# Reading the interface between a minibinder and a VOC domain protein

The target is a VOC domain-containing protein from Streptosporangiales, or possibly one domain of it: MLISSLLTVTVPVTDQERALGFYTRVLGFEVRTDNPFPMGRWLTVAPEGAATTLLLASWFPSMAPIGGLVVGAPDLDALAARLQEHGTAFQGPSEEAWGRQLLFHDPFGNGFVVSQT

The starting design is a helical minibinder of 93 residues: SNYGNLSNEEIVKIKEEEKKKIFALAEKVFDRLKADPKVSEREIFLLFNLVMIPYQRAVAIAEKAKKGKATPEEKDQFVASLKQAMKILEANQ

Modelled complex:
């Protein structure tokens, strides 16, 4: 085994506190680490039980938003209602050949493709 | 393997002392790199990840030690992780 795990995925955000609010209060992710450092907070979030975290990073203003993270959700209608409640634009839920999906972006332009599990 | 018998209180104290050294050196290294037009944002990002992965591991173990729950193996890993973070910074001084 050459690579054994994905530890974290960098998600560029322009405001870590605003990002924390979106990921925890809107998406329901938990905070895994929140450590101060001179470059900025080492701030990671993830769904409960997930092994891989998202690093909400503000120290790269030139880093382009992520085009699409593929994530799973058990109830896309509930997710859509949550996104609508908080004013987050989304496409779907829609029926695709590979299954049901929903698309949205976080407030910083990072894209998510949500597959119903 | 020499560090597993440190007390949990000693681990917490070491973490606070080493945090000061790591933060001071990190400030110098990253301020220099950000001011250097030949260093890309990607290079700075990669170095920051290389430092922060071991540093945050050490912080997590120190939090367990605050609760009295760091194991001898975790205490050895704590020291190794702090040394790794410092070594990476020193190599980029």
């Amino acid at each position: 085994m050459l690579i054994s795990s994905l530890l974290t995925v960098t998600v560029p955000v322009t405001d870590q506190e605003r990002a924390l609010g979106f990921y925890t209060r809107v998406l329901g992710f938990e905070v895994r680490t929140d450590n101060p450092f001179p470059m900025g907070r080492w701030l990671t979030v993830a769904p409960e039980g997930a092994a891989t975290t998202l690093l909400l990073a503000s120290w790269f203003p030139s880093m382009a938003p992520i085009g699409g993270l593929v994530v799973g959700a058990p109830d896309l209608d509930a997710l859509a209602a949550r996104l609508q409640e908080h004013g987050t634009a989304f496409q779907g839920p829609s029926e695709e050949a590979w299954g049901r999906q929903l698309l949205f972006h976080d407030p910083f332009g990072n894209g998510f493709v949500v597959s119903q599990t | 393997s020499n560090y597993g018998n440190l007390s949990n209180e000693e681990i917490v104290k070491i973490k606070e002392e080493e945090k000061k050294k790591i933060f001071a050196l990190a400030e110098k290294v990253f301020d220099r790199l950000k001011a250097d037009p030949k260093v890309s944002e990607r290079e700075i990002f990669l170095l920051f990840n290389l430092v922060m992965i071991p540093y945050q591991r050490a912080v997590a173990i120190a939090e367990k030690a605050k609760k009295g729950k760091a194991t001898p193996e975790e205490k050895d890993q704590f020291v190794a992780s702090l040394k790794q973070a410092m070594k990476i910074l020193e190599a980029n001084q």

The site combines target strand residues, including T10, N35, W42 and L55, with two largely hydrophobic loop segments, P36 to M39 and W59 to S62. The binder's first helix lies along the first segment, while its second helix reaches across the strands and both loops. All structures and binding effects here come from computed models of the complex, not from measurements.

Each candidate makes one substitution in the parent, the best binder so far.

## Around the target's loops

The first candidate carries I22→W in helix 1, where isoleucine only grazes target F37. Introducing tryptophan is predicted to lower binding. The complex has no reliable pose, so crowding by the large ring is only a possible explanation.

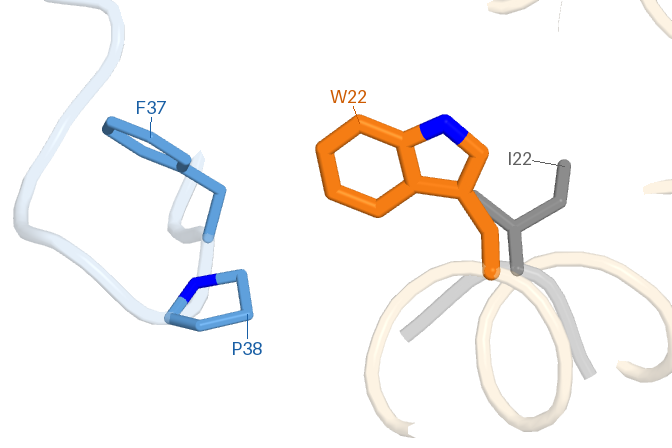
I22→W near target F37 and P38, with the old side chain gray, the new one orange and target residues blue. These views use one predicted model apiece and draw its polar contacts as dashes; the text follows the consensus of the predictions, so the two can differ.

Next door, F23→Y adds a hydroxyl to a ring that rests against target P36, F37 and P38. With this change, modelled affinity holds steady. Tyrosine keeps those contacts and hydrogen-bonds to the backbone of P36, while target N35 trades contact with binder V59 for a hydrogen bond to binder Q56. The new bonds may only repay the cost of taking polar groups out of water, and the substitution is not kept.

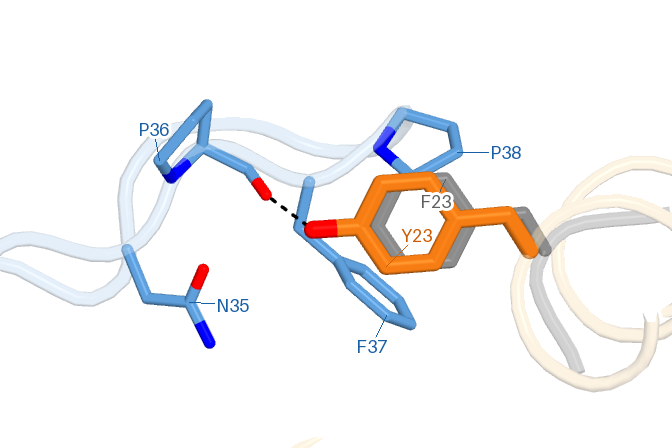
F23→Y beside target N35, P36, F37 and P38.

F45→Y makes the same addition in helix 2, where phenylalanine lies against target T10 and F60. The short version: likely no change. Tyrosine retains both contacts and hydrogen-bonds to T10. Small gains elsewhere, such as binder I44 meeting target M39, may be offset by losses, including binder E41's bond to the backbone of target S62. The parent stays.

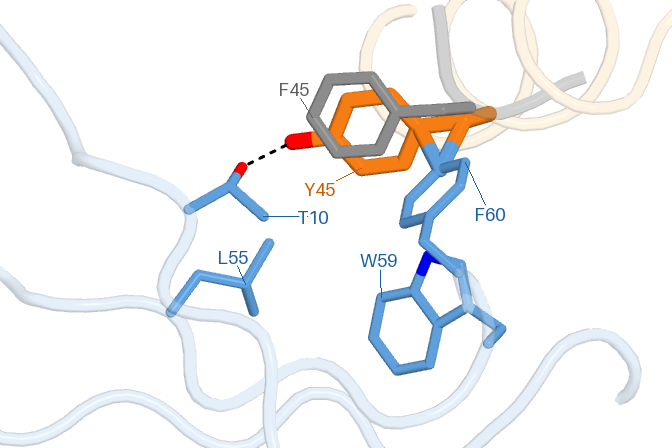
F45→Y among target T10, L55, W59 and F60.

Further along helix 2, V59→Q replaces a compact side chain touching target N35 with a longer, polar one. Glutamine is expected to weaken binding. Two amides could in principle hydrogen-bond, but the model is too uncertain to show what happens here.

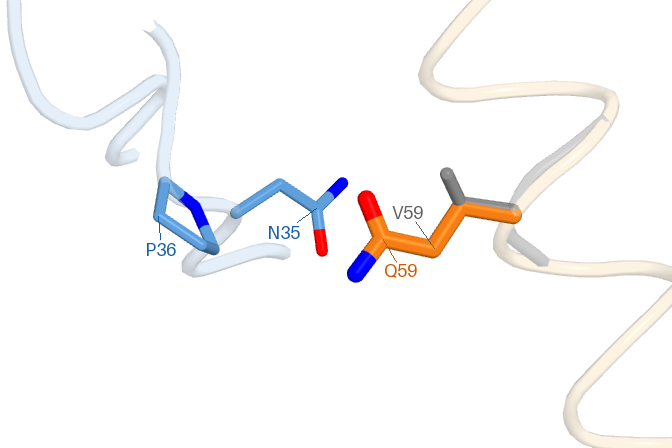
V59→Q near target N35 and P36, with the variant laid onto the parent's pose.

K34→E reverses the charge of a helix 1 residue that just brushes target M39. Predicted affinity falls. No dependable pose emerges, and so faint an original contact does not explain the loss.

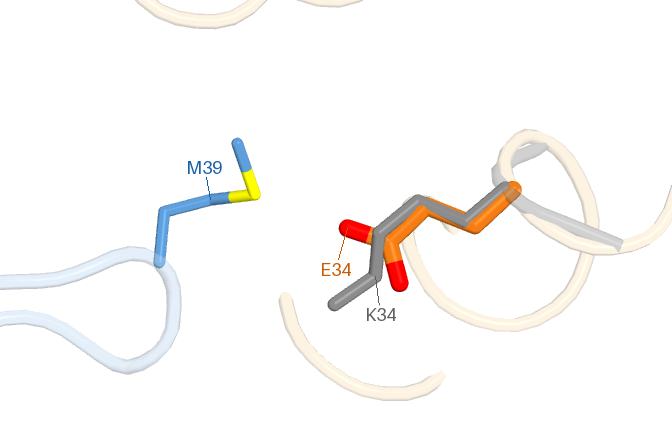
K34→E near target M39, with the variant laid onto the parent's pose.

## Helix 2 and the target's aromatic surface

M52→N puts a short amide where methionine lies against target F37 and W42. In short, binding is likely better, and this candidate becomes the parent. Binder N52 gives up F37 but stays against W42 and hydrogen-bonds to it. The pose also shifts: binder F23 moves from target P36 and P38 toward N35 and W42, and binder F30 takes over from A26 against target F37. Tryptophan offers an NH as well as a hydrophobic face, which may suit a compact polar partner, though the bond's effect cannot be separated from the shift.

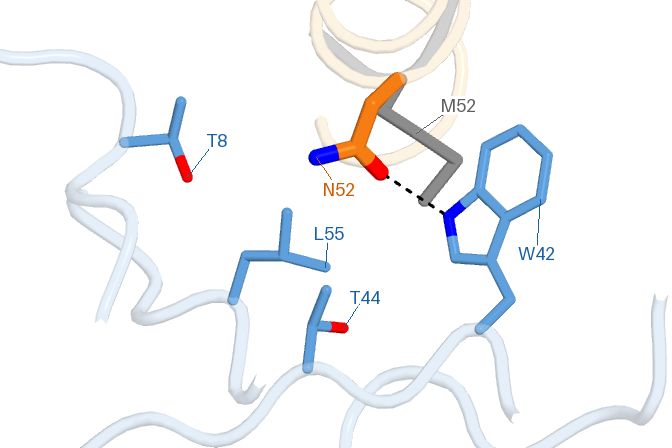
M52→N near target T8, W42, T44 and L55, with the old binder laid onto the new pose.

In this parent, F45→G removes a ring that contacts target T10, F60 and M63. Introducing glycine is predicted to lower binding sharply. The binder can no longer be placed with confidence, suggesting that this parent relies on the ring for support. Glycine's flexibility may also loosen the helix.

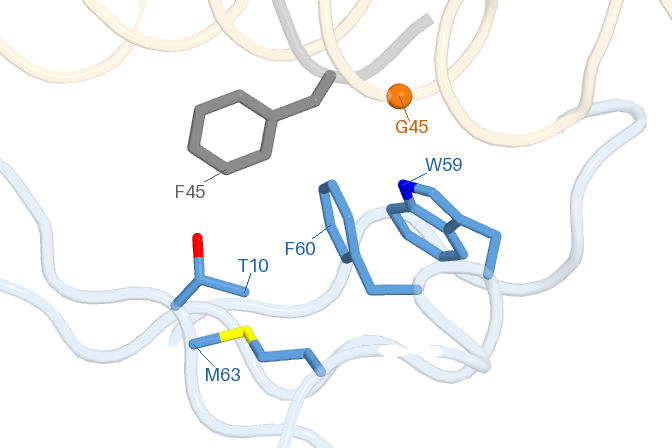
F45→G among target T10, W59, F60 and M63.

One turn along, F48→L alters a residue nestled among target F37, W42, L55 and W59. With leucine in place, computed affinity drops steeply, and the pose is unresolved. Leucine may fit this space poorly; being hydrophobic is apparently not enough.

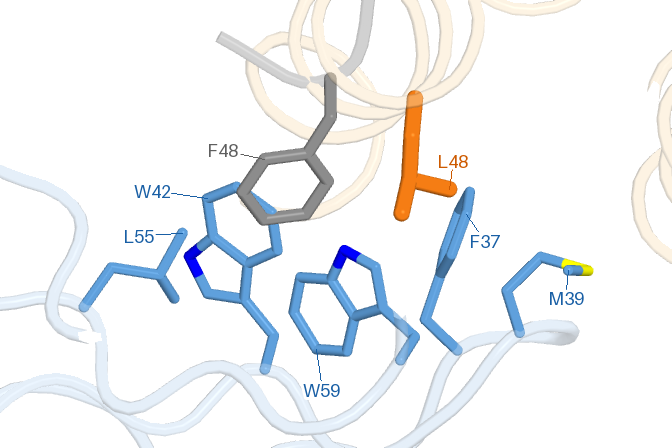
F48→L among target F37, M39, W42, L55 and W59.

## The strands and the binder's flanks

K19→S shortens a helix 1 side chain that makes only glancing contact with target N35. The likely result is worse binding. Serine has no persistent target partner. New contacts appear elsewhere, including binder Y55 with target W42, but binder F30 loses target M39 and binder E41 loosens its hold on target S62. These losses at the loops may outweigh the gains.

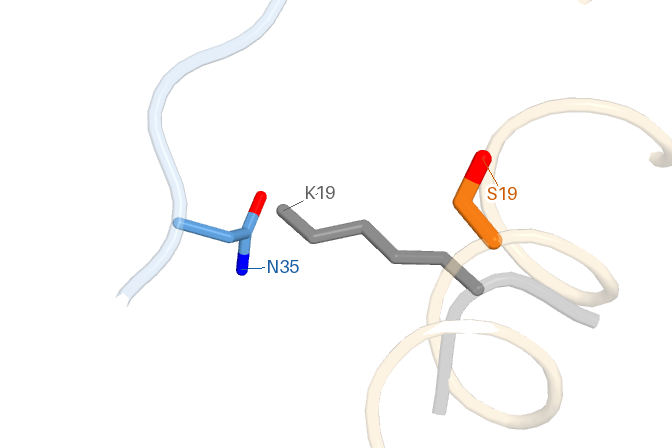
K19→S beside target N35.

N52→F exchanges the amide that touches and hydrogen-bonds to target W42 for an aromatic ring. Phenylalanine is expected to weaken binding greatly. There is no trustworthy pose to inspect, but the ring is bulky and cannot make the same bond. Together with the methionine comparison, this suggests that position 52 favors a small polar side chain.

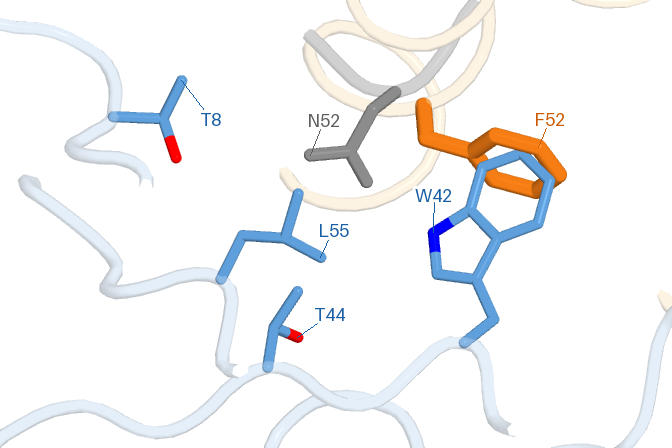
N52→F near target T8, W42, T44 and L55, with the variant laid onto the parent's pose.

F78→V shrinks a helix 3 residue with no lasting target contact. Modelled affinity stays level, and the parent is retained. Valine also stays clear of the target, and a new hydrogen bond from binder K19 to target N35 brings no evident benefit.

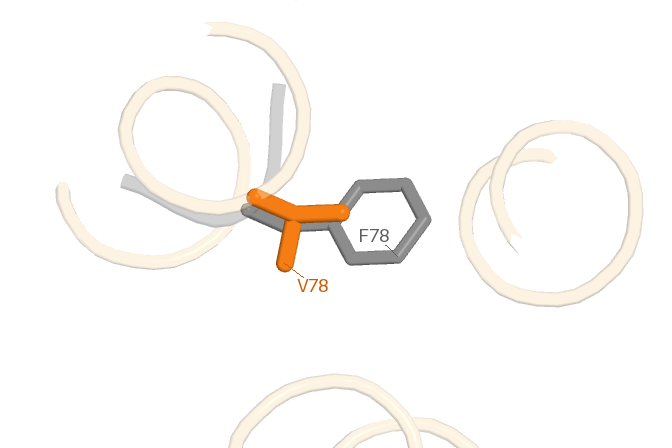
F78→V, with no target residue close enough to draw.

K34→E is now tried in the N52 parent, where the lysine rests on target M39 and hydrogen-bonds to the backbone of target P38. The short version: likely far worse binding. The model settles on no convincing pose. Lysine can donate a hydrogen bond to a backbone carbonyl and glutamate cannot, which may explain why the loss is larger than in the starting design, where that bond is absent.

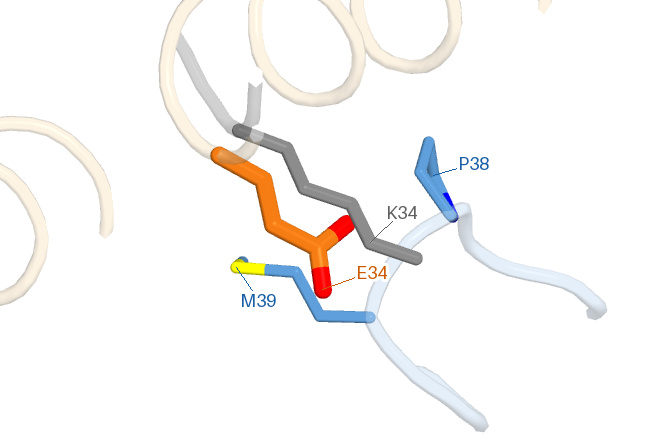
K34→E beside target P38 and M39.

F23→D places a short acid where the ring now meets target N35 and W42. Introducing aspartate is predicted to lower binding severely, and the binder's placement becomes uncertain. Since tyrosine is tolerated in the starting design, the likely requirement is a broad aromatic surface, which aspartate replaces with a charge that is costly to bury.

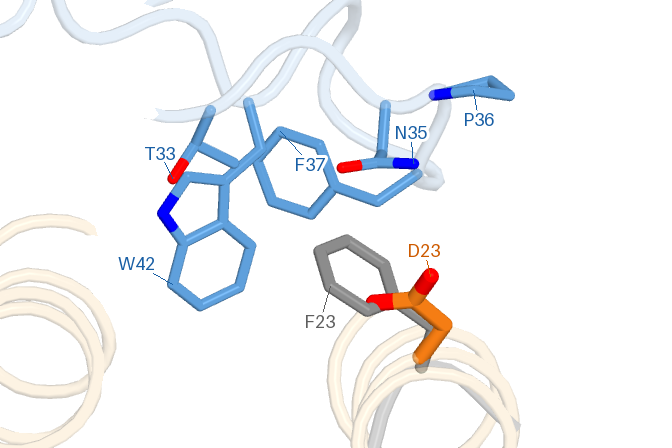
F23→D near target T33, N35, P36, F37 and W42, with the variant laid onto the parent's pose.

F78→M puts a flexible side chain at the helix 3 position that lies off the interface. Computed affinity holds steady, so the parent stands. Like valine, methionine finds no regular target partner, and binder K19 again bonds to target N35. Position 78 seems to matter little to the interface, at least among these hydrophobic residues.

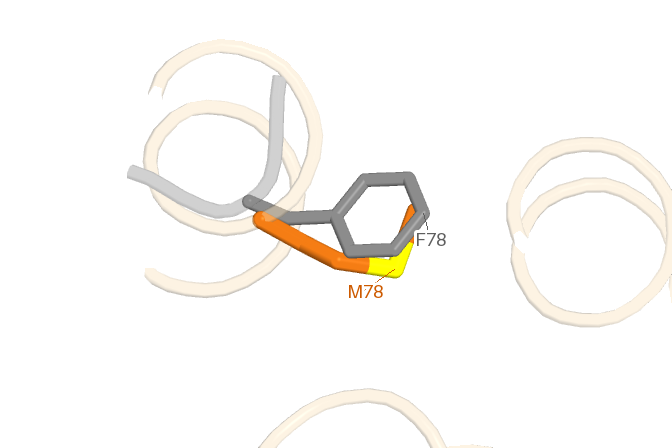
F78→M, with no target residue near enough to show.

## Facing target W59 and F60

F48→I brings a branched side chain to the ring's place among target F37, W42, L55 and W59. In brief, binding is likely unchanged, and the substitution is not carried forward. Isoleucine loses L55 but keeps the other partners, so an aromatic ring appears dispensable. The contacts do not explain why leucine fares so much worse, though the different branching may matter.

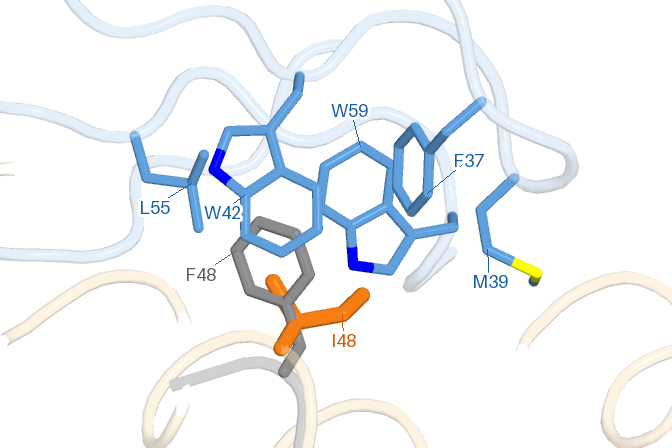
F48→I among target F37, M39, W42, L55 and W59.

F48→N replaces the same ring, with the same target neighbors, by a small amide. Introducing asparagine is predicted to raise binding greatly, and this candidate becomes the parent. Binder N48 touches target F37, M39 and W59, leaving W42 and L55. The pose shifts again: binder F23 returns to target P36 and P38, and binder A26 replaces F30 against target F37. No hydrogen bond from N48 to the target is seen, so the benefit may come from a compact, flat side chain that lets the binder seat better against the loop.

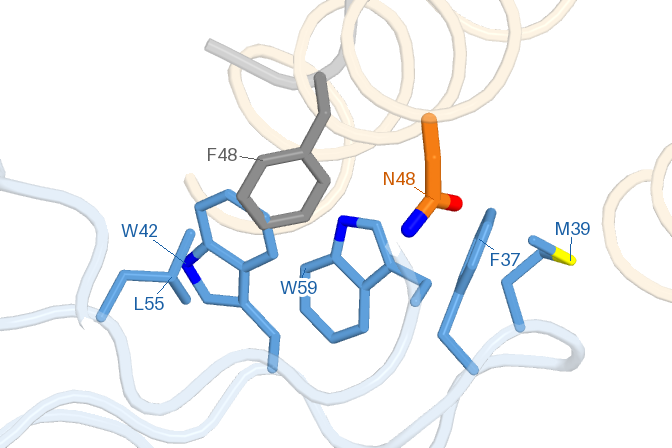
F48→N among target F37, M39, W42, L55 and W59.

With N48 and N52 in place, F45→G removes a ring that now contacts target T10, W59 and F60. Modelled affinity rises, and the substitution is kept. Glycine only skims W59 and F60, but binder L46 gains target F60, binder I44 gains target M39, and binder I22 gains target F37. Binder E41 and R42 lose target F60, and E41 loses its bond to the backbone of target S62. In this pose, removing the ring may let its neighbors approach more closely, although the same substitution is heavily penalized in the parent with F48.

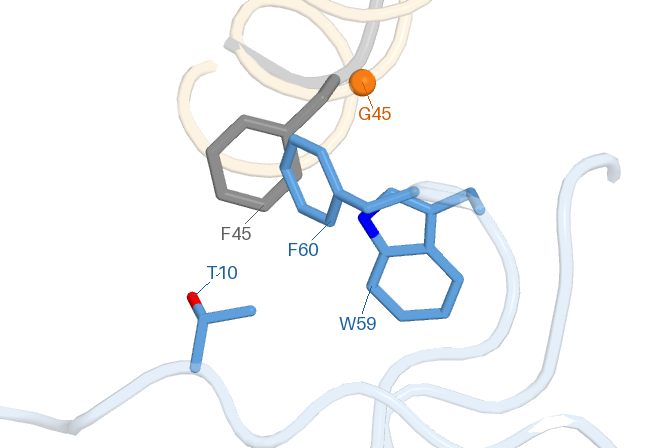
F45→G beside target T10, W59 and F60.

## What this target wants from a binder

The best design combines M52→N, F48→N and F45→G, and is predicted to bind far better than the start, with a confidently modelled interface: SNYGNLSNEEIVKIKEEEKKKIFALAEKVFDRLKADPKVSEREIGLLNNLVNIPYQRAVAIAEKAKKGKATPEEKDQFVASLKQAMKILEANQ

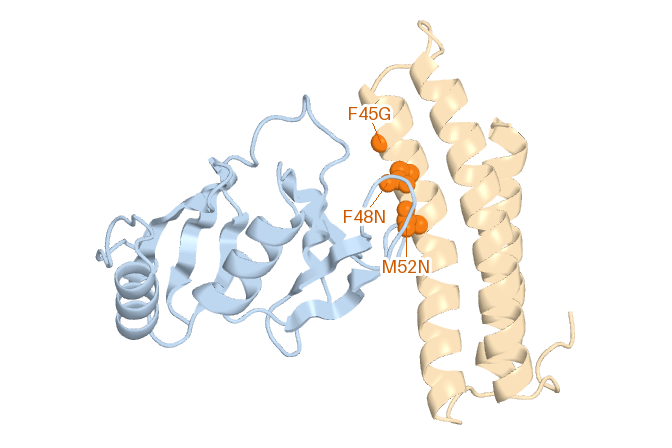
The final complex, with the target pale blue, the binder pale orange and the side chains that differ from the start as orange spheres.

The predictions favor a binder that covers the target's P36 to M39 loop with hydrophobic side chains, here I22, F23, A26, F30, I44, V51 and Y55. Binder position 23 does best with an aromatic ring, and position 34 prefers lysine to glutamate.

At the center of helix 2, they favor compact asparagines: N48 against target F37, M39 and W59, and N52 against target F37 and W42. Glycine at binder position 45 is favored only once N48 is present. Around this center, binder L46 and I53 cover target F60 and W42, while binder E41, N49 and Q56 hydrogen-bond to target S62, W59 and N35, respectively. No candidate tests these surrounding positions directly.

The predictions disfavor acids at binder positions 23 and 34, tryptophan at 22, phenylalanine at 52, leucine at 48, serine at 19 and glutamine at 59. An added hydrogen bond or a larger hydrophobic group is no guarantee of better predicted binding. What appears to count is how the helices sit together on the target, so a substitution is worth reassessing whenever the pose changes.